The target was the ribonuclease P protein component from Desulfovibrionales.

Target sequence: MGSLNFPRHLRLVRRPQFQACYAGGRRYQTKHFIIFVRPNGRDYWRLGITASRKIGPAVLRNRIKRLVREAFRLNQHLVPPGLDYVVVSKKRTDLPGLNLDMVQKQLMQLFQQIAPRTEKDLEQDPRA

Starting nanobody, numbered sequentially along the chain: QVQLVESGGGMVQPGGSLRLSCAASGFNVSTSKMSWVRRAPGKGPEWVSDIGGSDGNTYYADSVKGRFTISRDNAKNTLYLQMNSLKPEDTALYYCVKTFTEDFRLLYSWGQGTQVTVSS

A model of the two together, with the target as the first chain:
Amino acid sequence: MGSLNFPRHLRLVRRPQFQACYAGGRRYQTKHFIIFVRPNGRDYWRLGITASRKIGPAVLRNRIKRLVREAFRLNQHLVPPGLDYVVVSKKRTDLPGLNLDMVQKQLMQLFQQIAPRTEKDLEQDPRA
Amino acid sequence: QVQLVESGGGMVQPGGSLRLSCAASGFNVSTSKMSWVRRAPGKGPEWVSDIGGSDGNTYYADSVKGRFTISRDNAKNTLYLQMNSLKPEDTALYYCVKTFTEDFRLLYSWGQGTQVTVSS
Repeated sequence: MGSLNFPRHLRLVRRPQFQACYAGGRRYQTKHFIIFVRPNGRDYWRLGITASRKIGPAVLRNRIKRLVREAFRLNQHLVPPGLDYVVVSKKRTDLPGLNLDMVQKQLMQLFQQIAPRTEKDLEQDPRA
Repeated sequence: QVQLVESGGGMVQPGGSLRLSCAASGFNVSTSKMSWVRRAPGKGPEWVSDIGGSDGNTYYADSVKGRFTISRDNAKNTLYLQMNSLKPEDTALYYCVKTFTEDFRLLYSWGQGTQVTVSS
């Protein structure tokens, strides 16, 4: 009903956390993003977002970061747990047209690639 | 080791209420992605509700939205499902489920289930 929370402990803020994902993580791409993903030893996910000055002015960079955070926040039930995600915005001329629906669609495809489920895992009784 | 033990099921008339409990051990419910999943007779599993491990945000299937409430008690390491306005269609074996990732695969730890029967 009300807005979904995005508490501080879900945010990657320290340089070593970002570098651990860059150095030891798996790398994925979508149309607008590169995503580095690494196991974090926890029961929950964390998110860091990078948008370099090369992609555009501060207003654009902050908007992109807000879109990515909102997409994760609204779809938390679909985000694979136990992983750190560093989302890097690509330099593209179509970034000003980026919207929440586009980001959500790209993330949904990504989550299926990162931690796929099998149809049998969902359909079988785990007690069997 | 992860253990999940459901309780609180039973027989109830349509319109009634039940509260399911899931006592957890071997991990912290407060930081884990937890779900209630039900299996009706002759049907596959249906994901009923989720609670996010780090944020506490909740998700409900359309079929139960407004009637069921997922919650947890961190001090007791227990997950709950409050079920109100029960219908015969809610009859199912209800499981408490922990979702985790191992080797970049989604995996699940299931409890034994607790039976809910809604009939006149």

All structures were computed, and every effect described reflects an assessment of a predicted interface rather than a measurement.

The first mutant, p.Phe104Gln in CDR3, was predicted to bind far more weakly than the starting nanobody. The phenylalanine ring had rested against target Arg26, Val37, Pro39 and Ile114, a largely nonpolar patch that probably suited a polar amide poorly. The mutant could not be placed reliably on the target, so its own contacts were unknown.

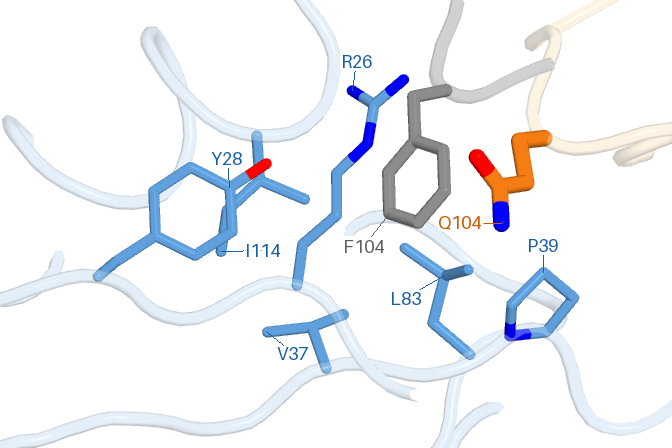
The p.Phe104Gln swap overlaid on the parent pose near target Arg26, Val37, Pro39 and Ile114, with the old side chain gray, the new one orange and target residues blue. These views use one predicted model apiece and draw its polar contacts as dashes; the text counts only contacts that most of the models share.

Also in CDR3, p.Thr101Leu gave a much poorer predicted binder. Thr101 had hydrogen-bonded to the backbone of target Pro81 and lain against target Leu83. Leucine is larger and lacks a hydroxyl, so a lost bond or crowding may have been responsible, although no dependable model of the complex emerged.

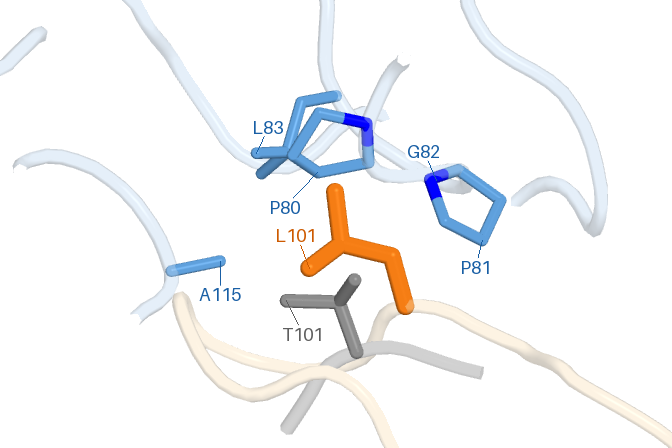
The p.Thr101Leu swap overlaid on the parent pose beside target Pro81 and Leu83.

Combining p.Ser32Thr in CDR1 with p.Phe104Pro made predicted binding far weaker. Ser32 had hydrogen-bonded to target Asp43, but the mutant's placement was too uncertain to show whether threonine did too. Proline both removed the aromatic ring and restricted the CDR3 backbone, a plausible cause that could not be separated from the CDR1 swap.

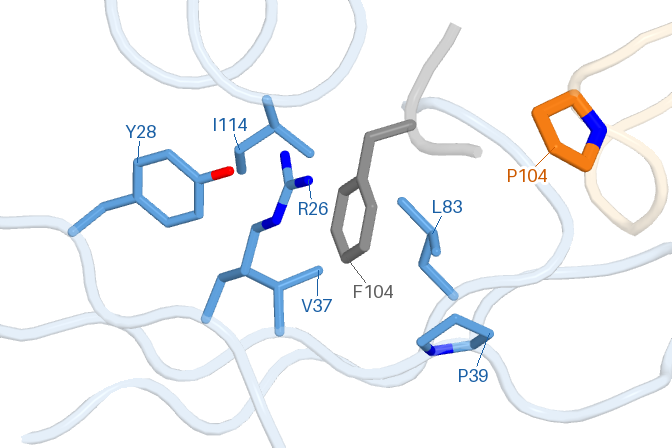
The p.Phe104Pro swap overlaid on the parent pose near target Arg26, Val37, Pro39 and Ile114.

The p.Ser32Ala mutant was predicted to bind better. Alanine gave up the hydrogen bond to target Asp43 and simply sat against that residue. The serine bond may have done little to repay the cost of removing its hydroxyl from water. Ala32 entered the parent sequence.

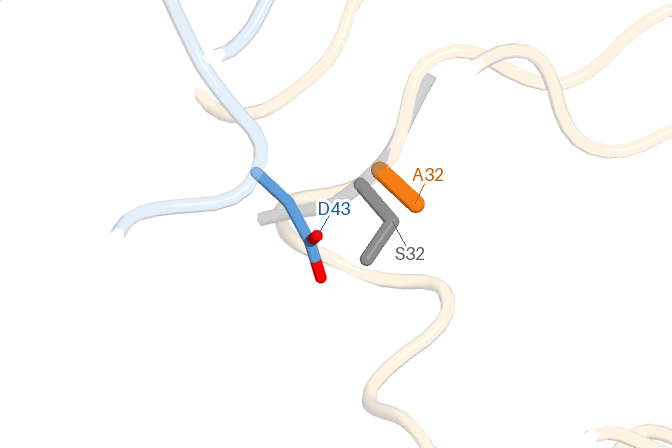
The p.Ser32Ala swap beside target Asp43.

In CDR2, the predicted effect of p.Ser54Ile was positive. Serine had touched and hydrogen-bonded to target His9, whereas isoleucine reached across target Pro7, His9, Leu10 and Tyr44. This broader nonpolar coverage apparently outweighed the lost bond and the lost contacts of binder Lys33 and Asp55 with target His77 and Pro7, respectively. Ile54 was carried forward.

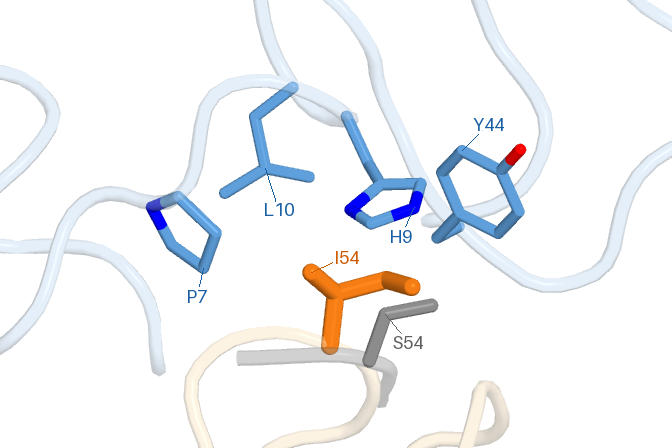
The p.Ser54Ile swap among target Pro7, His9, Leu10 and Tyr44.

With p.Thr31Ile in CDR1, predicted binding was weaker than for the updated parent sequence. Both side chains lay against target Tyr44, so the local contact did not explain the result. CDR2 contacts shifted, however: binder Asp55 left target Asn5 and Gln76 for Pro7, and binder Asn57 gained a hydrogen bond to the backbone of target Arg73.

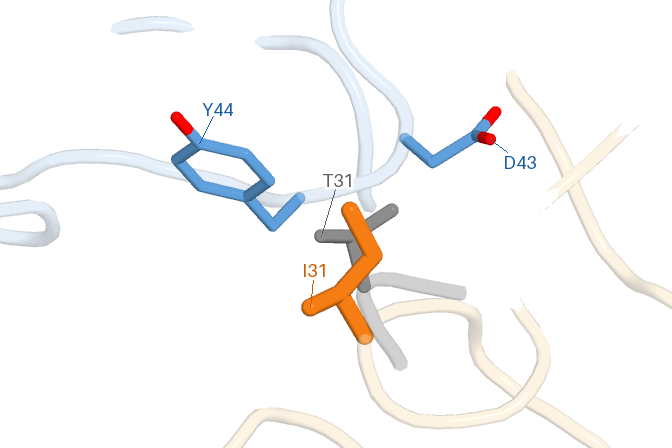
The p.Thr31Ile swap beside target Asp43 and Tyr44.

The p.Phe104Leu mutant was predicted to bind far worse. In the parent sequence, the ring contacted target Arg26, Val37, Pro39, Leu83 and Ile114, while leucine yielded no trustworthy binding arrangement. Hydrophobicity alone thus seemed insufficient, and the patch probably needed the breadth and flat shape of the ring.

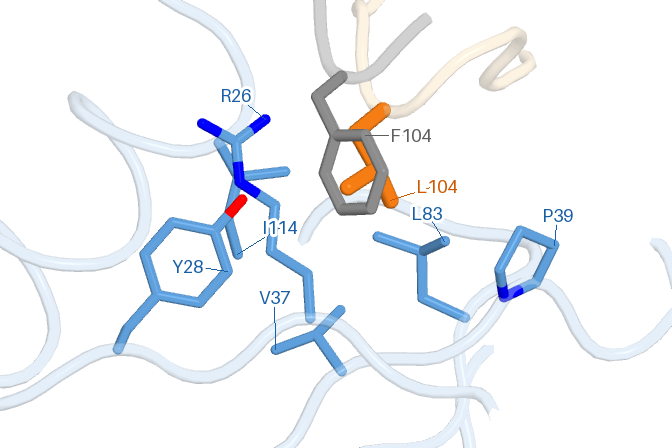
The p.Phe104Leu swap near target Arg26, Val37, Pro39, Leu83 and Ile114.

At the neighboring CDR3 position, p.Arg105Tyr produced a poorer predicted binder. Arginine had only grazed target Ala115, Pro116 and Thr118, and tyrosine made no consistent contact. Binder Lys33 and Asp55 regained their contacts with target His77 and Pro7. These small changes offered no clear explanation, though the lost charge or flexibility may have mattered.

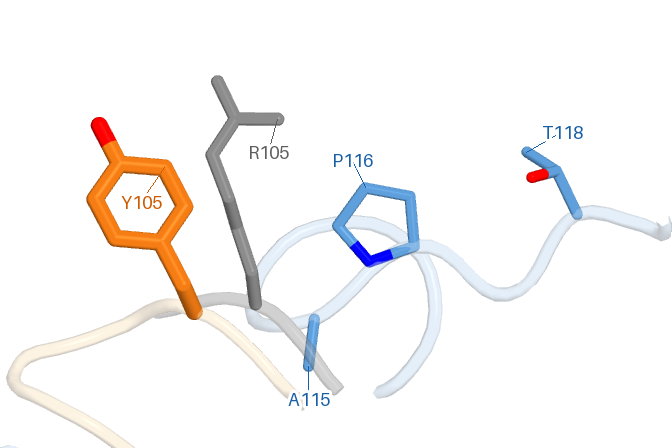
The p.Arg105Tyr swap near target Ala115, Pro116 and Thr118.

A mutant pairing p.Gly52Ile in CDR2 with p.Leu107Arg in CDR3 was predicted to bind more tightly. Ile52 leaned on target His77, where glycine had made no lasting contact, and Arg107 formed a salt bridge with target Asp121, which leucine had merely brushed. Meanwhile, binder Ile54 lost target Pro7 and Leu10, and binder Asp55 lost a backbone hydrogen bond to target Asn5. Either swap could have supplied the gain, and both joined the parent sequence.

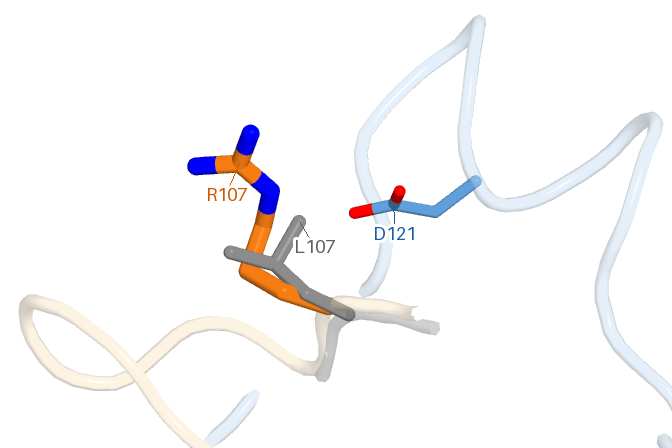
The p.Leu107Arg swap beside target Asp121.

Predicted binding was essentially unchanged by p.Arg107Lys. Lysine kept the positive charge but lost the salt bridge to target Asp121, only skimming target Thr118, and binder Thr99 lost contact with target Pro81. The bridge therefore appeared to contribute little. The parent sequence retained arginine.

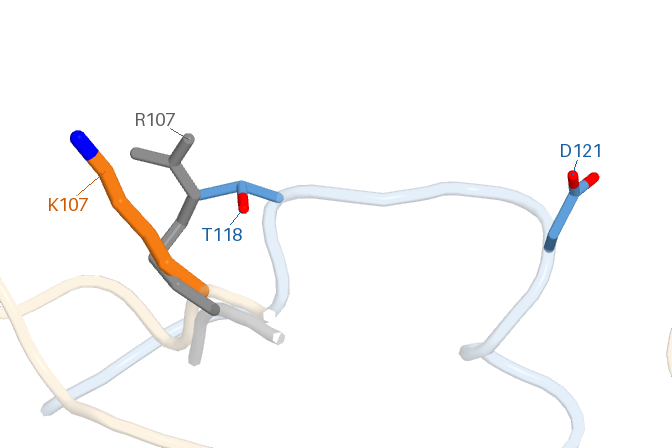
The p.Arg107Lys swap near target Thr118 and Asp121.

Repeated on the current parent sequence, p.Phe104Gln had a strongly negative predicted effect. Glutamine touched and hydrogen-bonded to target Arg26 but did not replace the ring's contacts with target Val37 and Pro39. Binder Thr99 and Thr101 also lost their packing against target Pro81 and Leu83, respectively. A new polar bond seemed a poor substitute for covering the nonpolar patch.

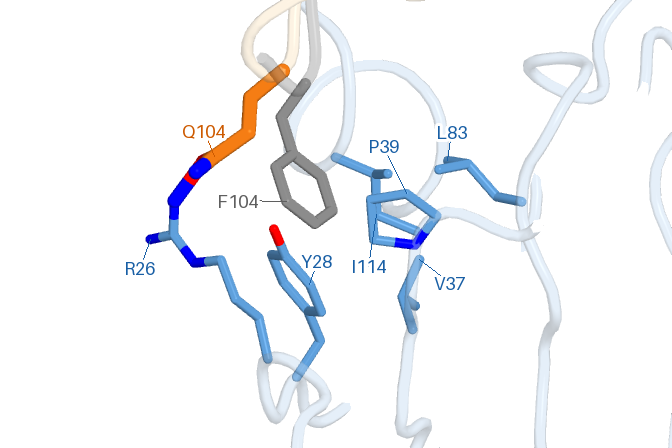
The p.Phe104Gln swap near target Arg26, Val37 and Pro39.

The CDR3 mutant p.Phe100Trp was predicted to bind worse. Both aromatic side chains made only glancing contact with target Pro81, so the larger ring system added no evident packing. Binder Thr99 lost its contact with that proline, but the same loss had been tolerated with Lys107, leaving the decline unexplained.

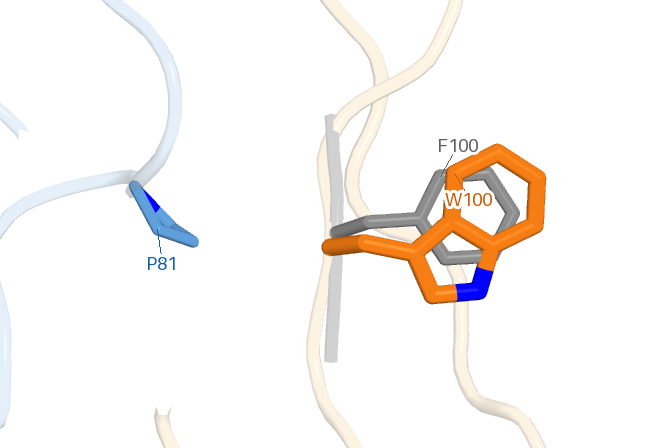
The p.Phe100Trp swap beside target Pro81.

With p.Arg107Gln, the nanobody was predicted to bind about as well as the parent sequence, which was kept. Glutamine made no persistent target contact, and binder Thr99 again parted from target Pro81. Neither the charge nor the bridge to target Asp121 appeared necessary. This pointed toward Ile52 as the source of the earlier paired gain, although that swap was never tested alone.

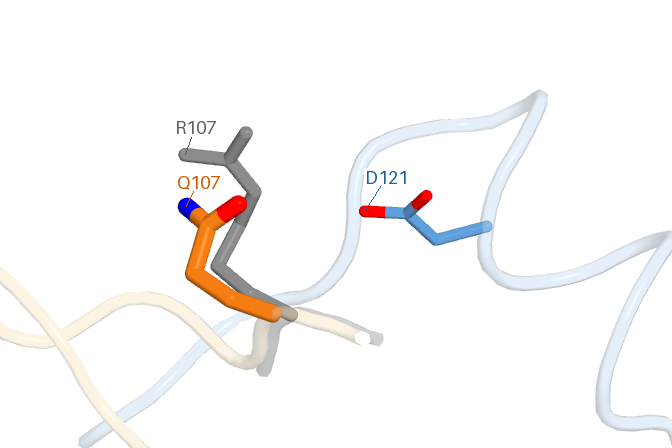
The p.Arg107Gln swap beside target Asp121.

Together, p.Ser35Tyr in CDR1 and p.Ile54His in CDR2 gave a far poorer predicted binder. Ser35 had not engaged the target consistently, and tyrosine only just reached target Arg127. His54 preserved the contact with target His9, while binder Ala32 lost target Asp43. The bulky tyrosine may have disturbed CDR1, or the more polar histidine may have fitted less well, but the effects were not separable.

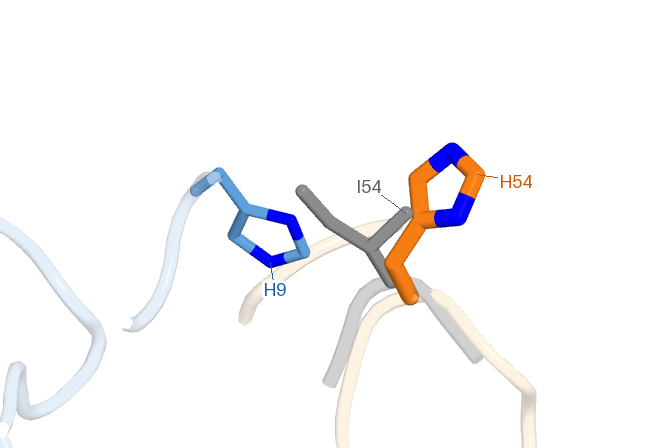
The p.Ile54His swap beside target His9.

The predicted effect of p.Leu106His in CDR3 was negative. Leucine had nestled among target Pro80, Ala115 and Arg117, with its backbone hydrogen-bonded to that of target Pro116. Histidine still touched Ala115 and Arg117 and bonded to the Ala115 backbone, but lost Pro80 and Pro116. Although binder Phe104 regained target Leu83, this proline-rich surface appeared to prefer the aliphatic side chain.

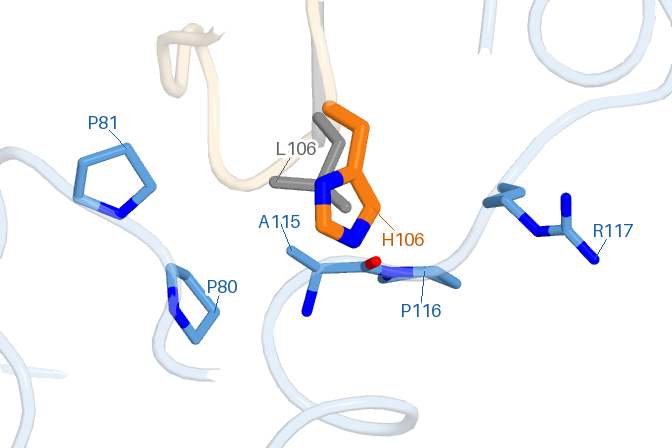
The p.Leu106His swap among target Pro80, Ala115, Pro116 and Arg117.

After p.Ala32His, predicted binding was much weaker. Histidine still touched target Asp43, but binder Lys98 lost its salt bridge to that residue. Binder Thr31 also lost target Tyr44, and binder Leu106 lost its backbone bond to target Pro116. New contacts from binder Ile52, Phe104 and Trp110 did not compensate. The larger side chain probably crowded a site that accommodated serine and favored alanine.

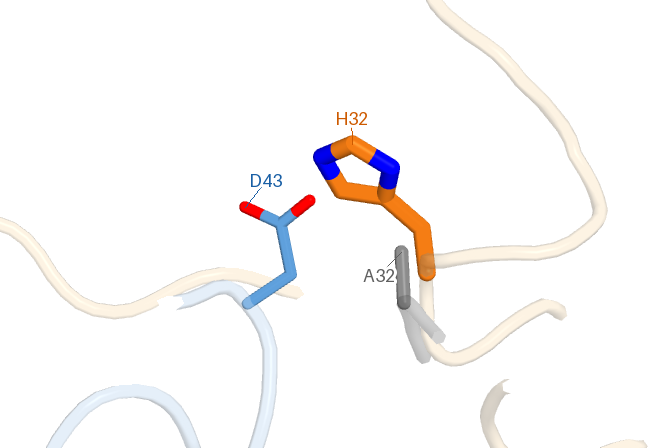
The p.Ala32His swap beside target Asp43.

The double mutant carrying p.Phe104Leu and p.Arg107Leu was predicted to bind far more weakly. Leu104 touched target Arg26, Pro39 and Leu83 but missed Val37, and Leu107 made no stable contact in place of the salt bridge. Binder Arg105 and Leu106 lost their links to target Thr118 and Pro116, respectively. Given the earlier single swaps, removal of the ring was the likelier cause, though Leu107 may have contributed.

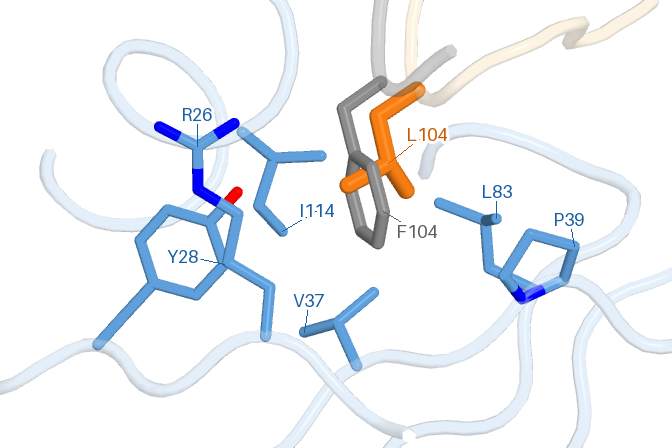
The p.Phe104Leu swap near target Arg26, Val37, Pro39 and Leu83.

Pairing p.Ile54Gly with p.Arg107Gly weakened predicted binding. Neither glycine held onto the target, so the packing on target His9 and the bridge to target Asp121 disappeared, while binder Ile52 picked up target Gln76. Because the bridge had seemed dispensable, the loss of Ile54 was a plausible cause, but added flexibility in either loop could not be excluded.

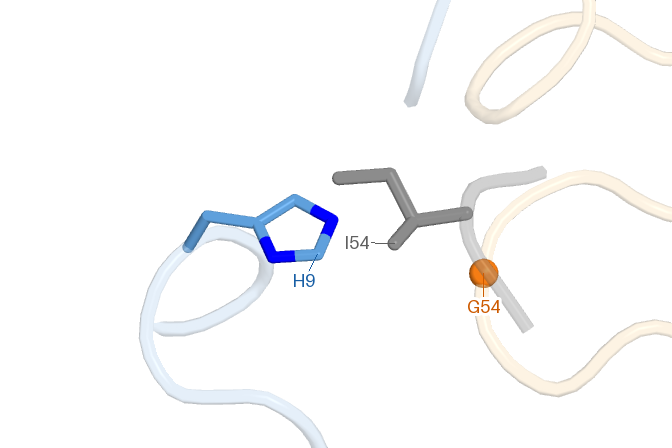
The p.Ile54Gly swap beside target His9.

The best design overall carried p.Ser32Ala, p.Gly52Ile, p.Ser54Ile and p.Leu107Arg. It was predicted to bind far better than the starting nanobody, with moderate confidence in the modelled interface.

Final sequence: QVQLVESGGGMVQPGGSLRLSCAASGFNVSTAKMSWVRRAPGKGPEWVSDIIGIDGNTYYADSVKGRFTISRDNAKNTLYLQMNSLKPEDTALYYCVKTFTEDFRLRYSWGQGTQVTVSS

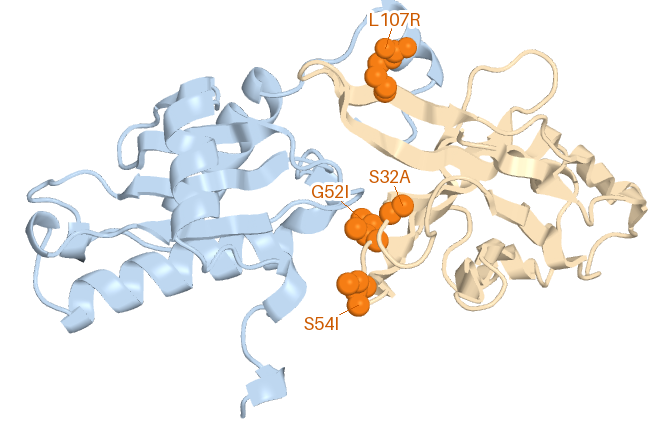
The whole final complex, with the target pale blue, the binder pale orange and the side chains that differ from the start as orange spheres.

Overall, the predictions favored an interface anchored by CDR3: an aromatic Phe104 over target Arg26, Val37 and Pro39, a small hydrogen-bonding Thr101 at the backbone of target Pro81, and an aliphatic Leu106 against target Pro80 and Ala115. In CDR1 they favored Thr31 on target Tyr44 and a compact Ala32, which probably left room for binder Lys98 to pair with target Asp43. In CDR2 they favored nonpolar bulk, with Ile54 on target His9 and, less certainly, Ile52 on target His77. Binder position 107 accepted arginine, lysine or glutamine about equally.

The predictions argued most strongly against replacing binder Phe104, even with leucine, and against bulkier residues at positions 32 and 101. They also disfavored Ile31, Trp100, Tyr105 and His106 in the binder, as well as the pairs Tyr35 with His54 and Gly54 with Gly107. At the sites tested, well-fitted nonpolar contact generally did more for predicted binding than an extra hydrogen bond or salt bridge.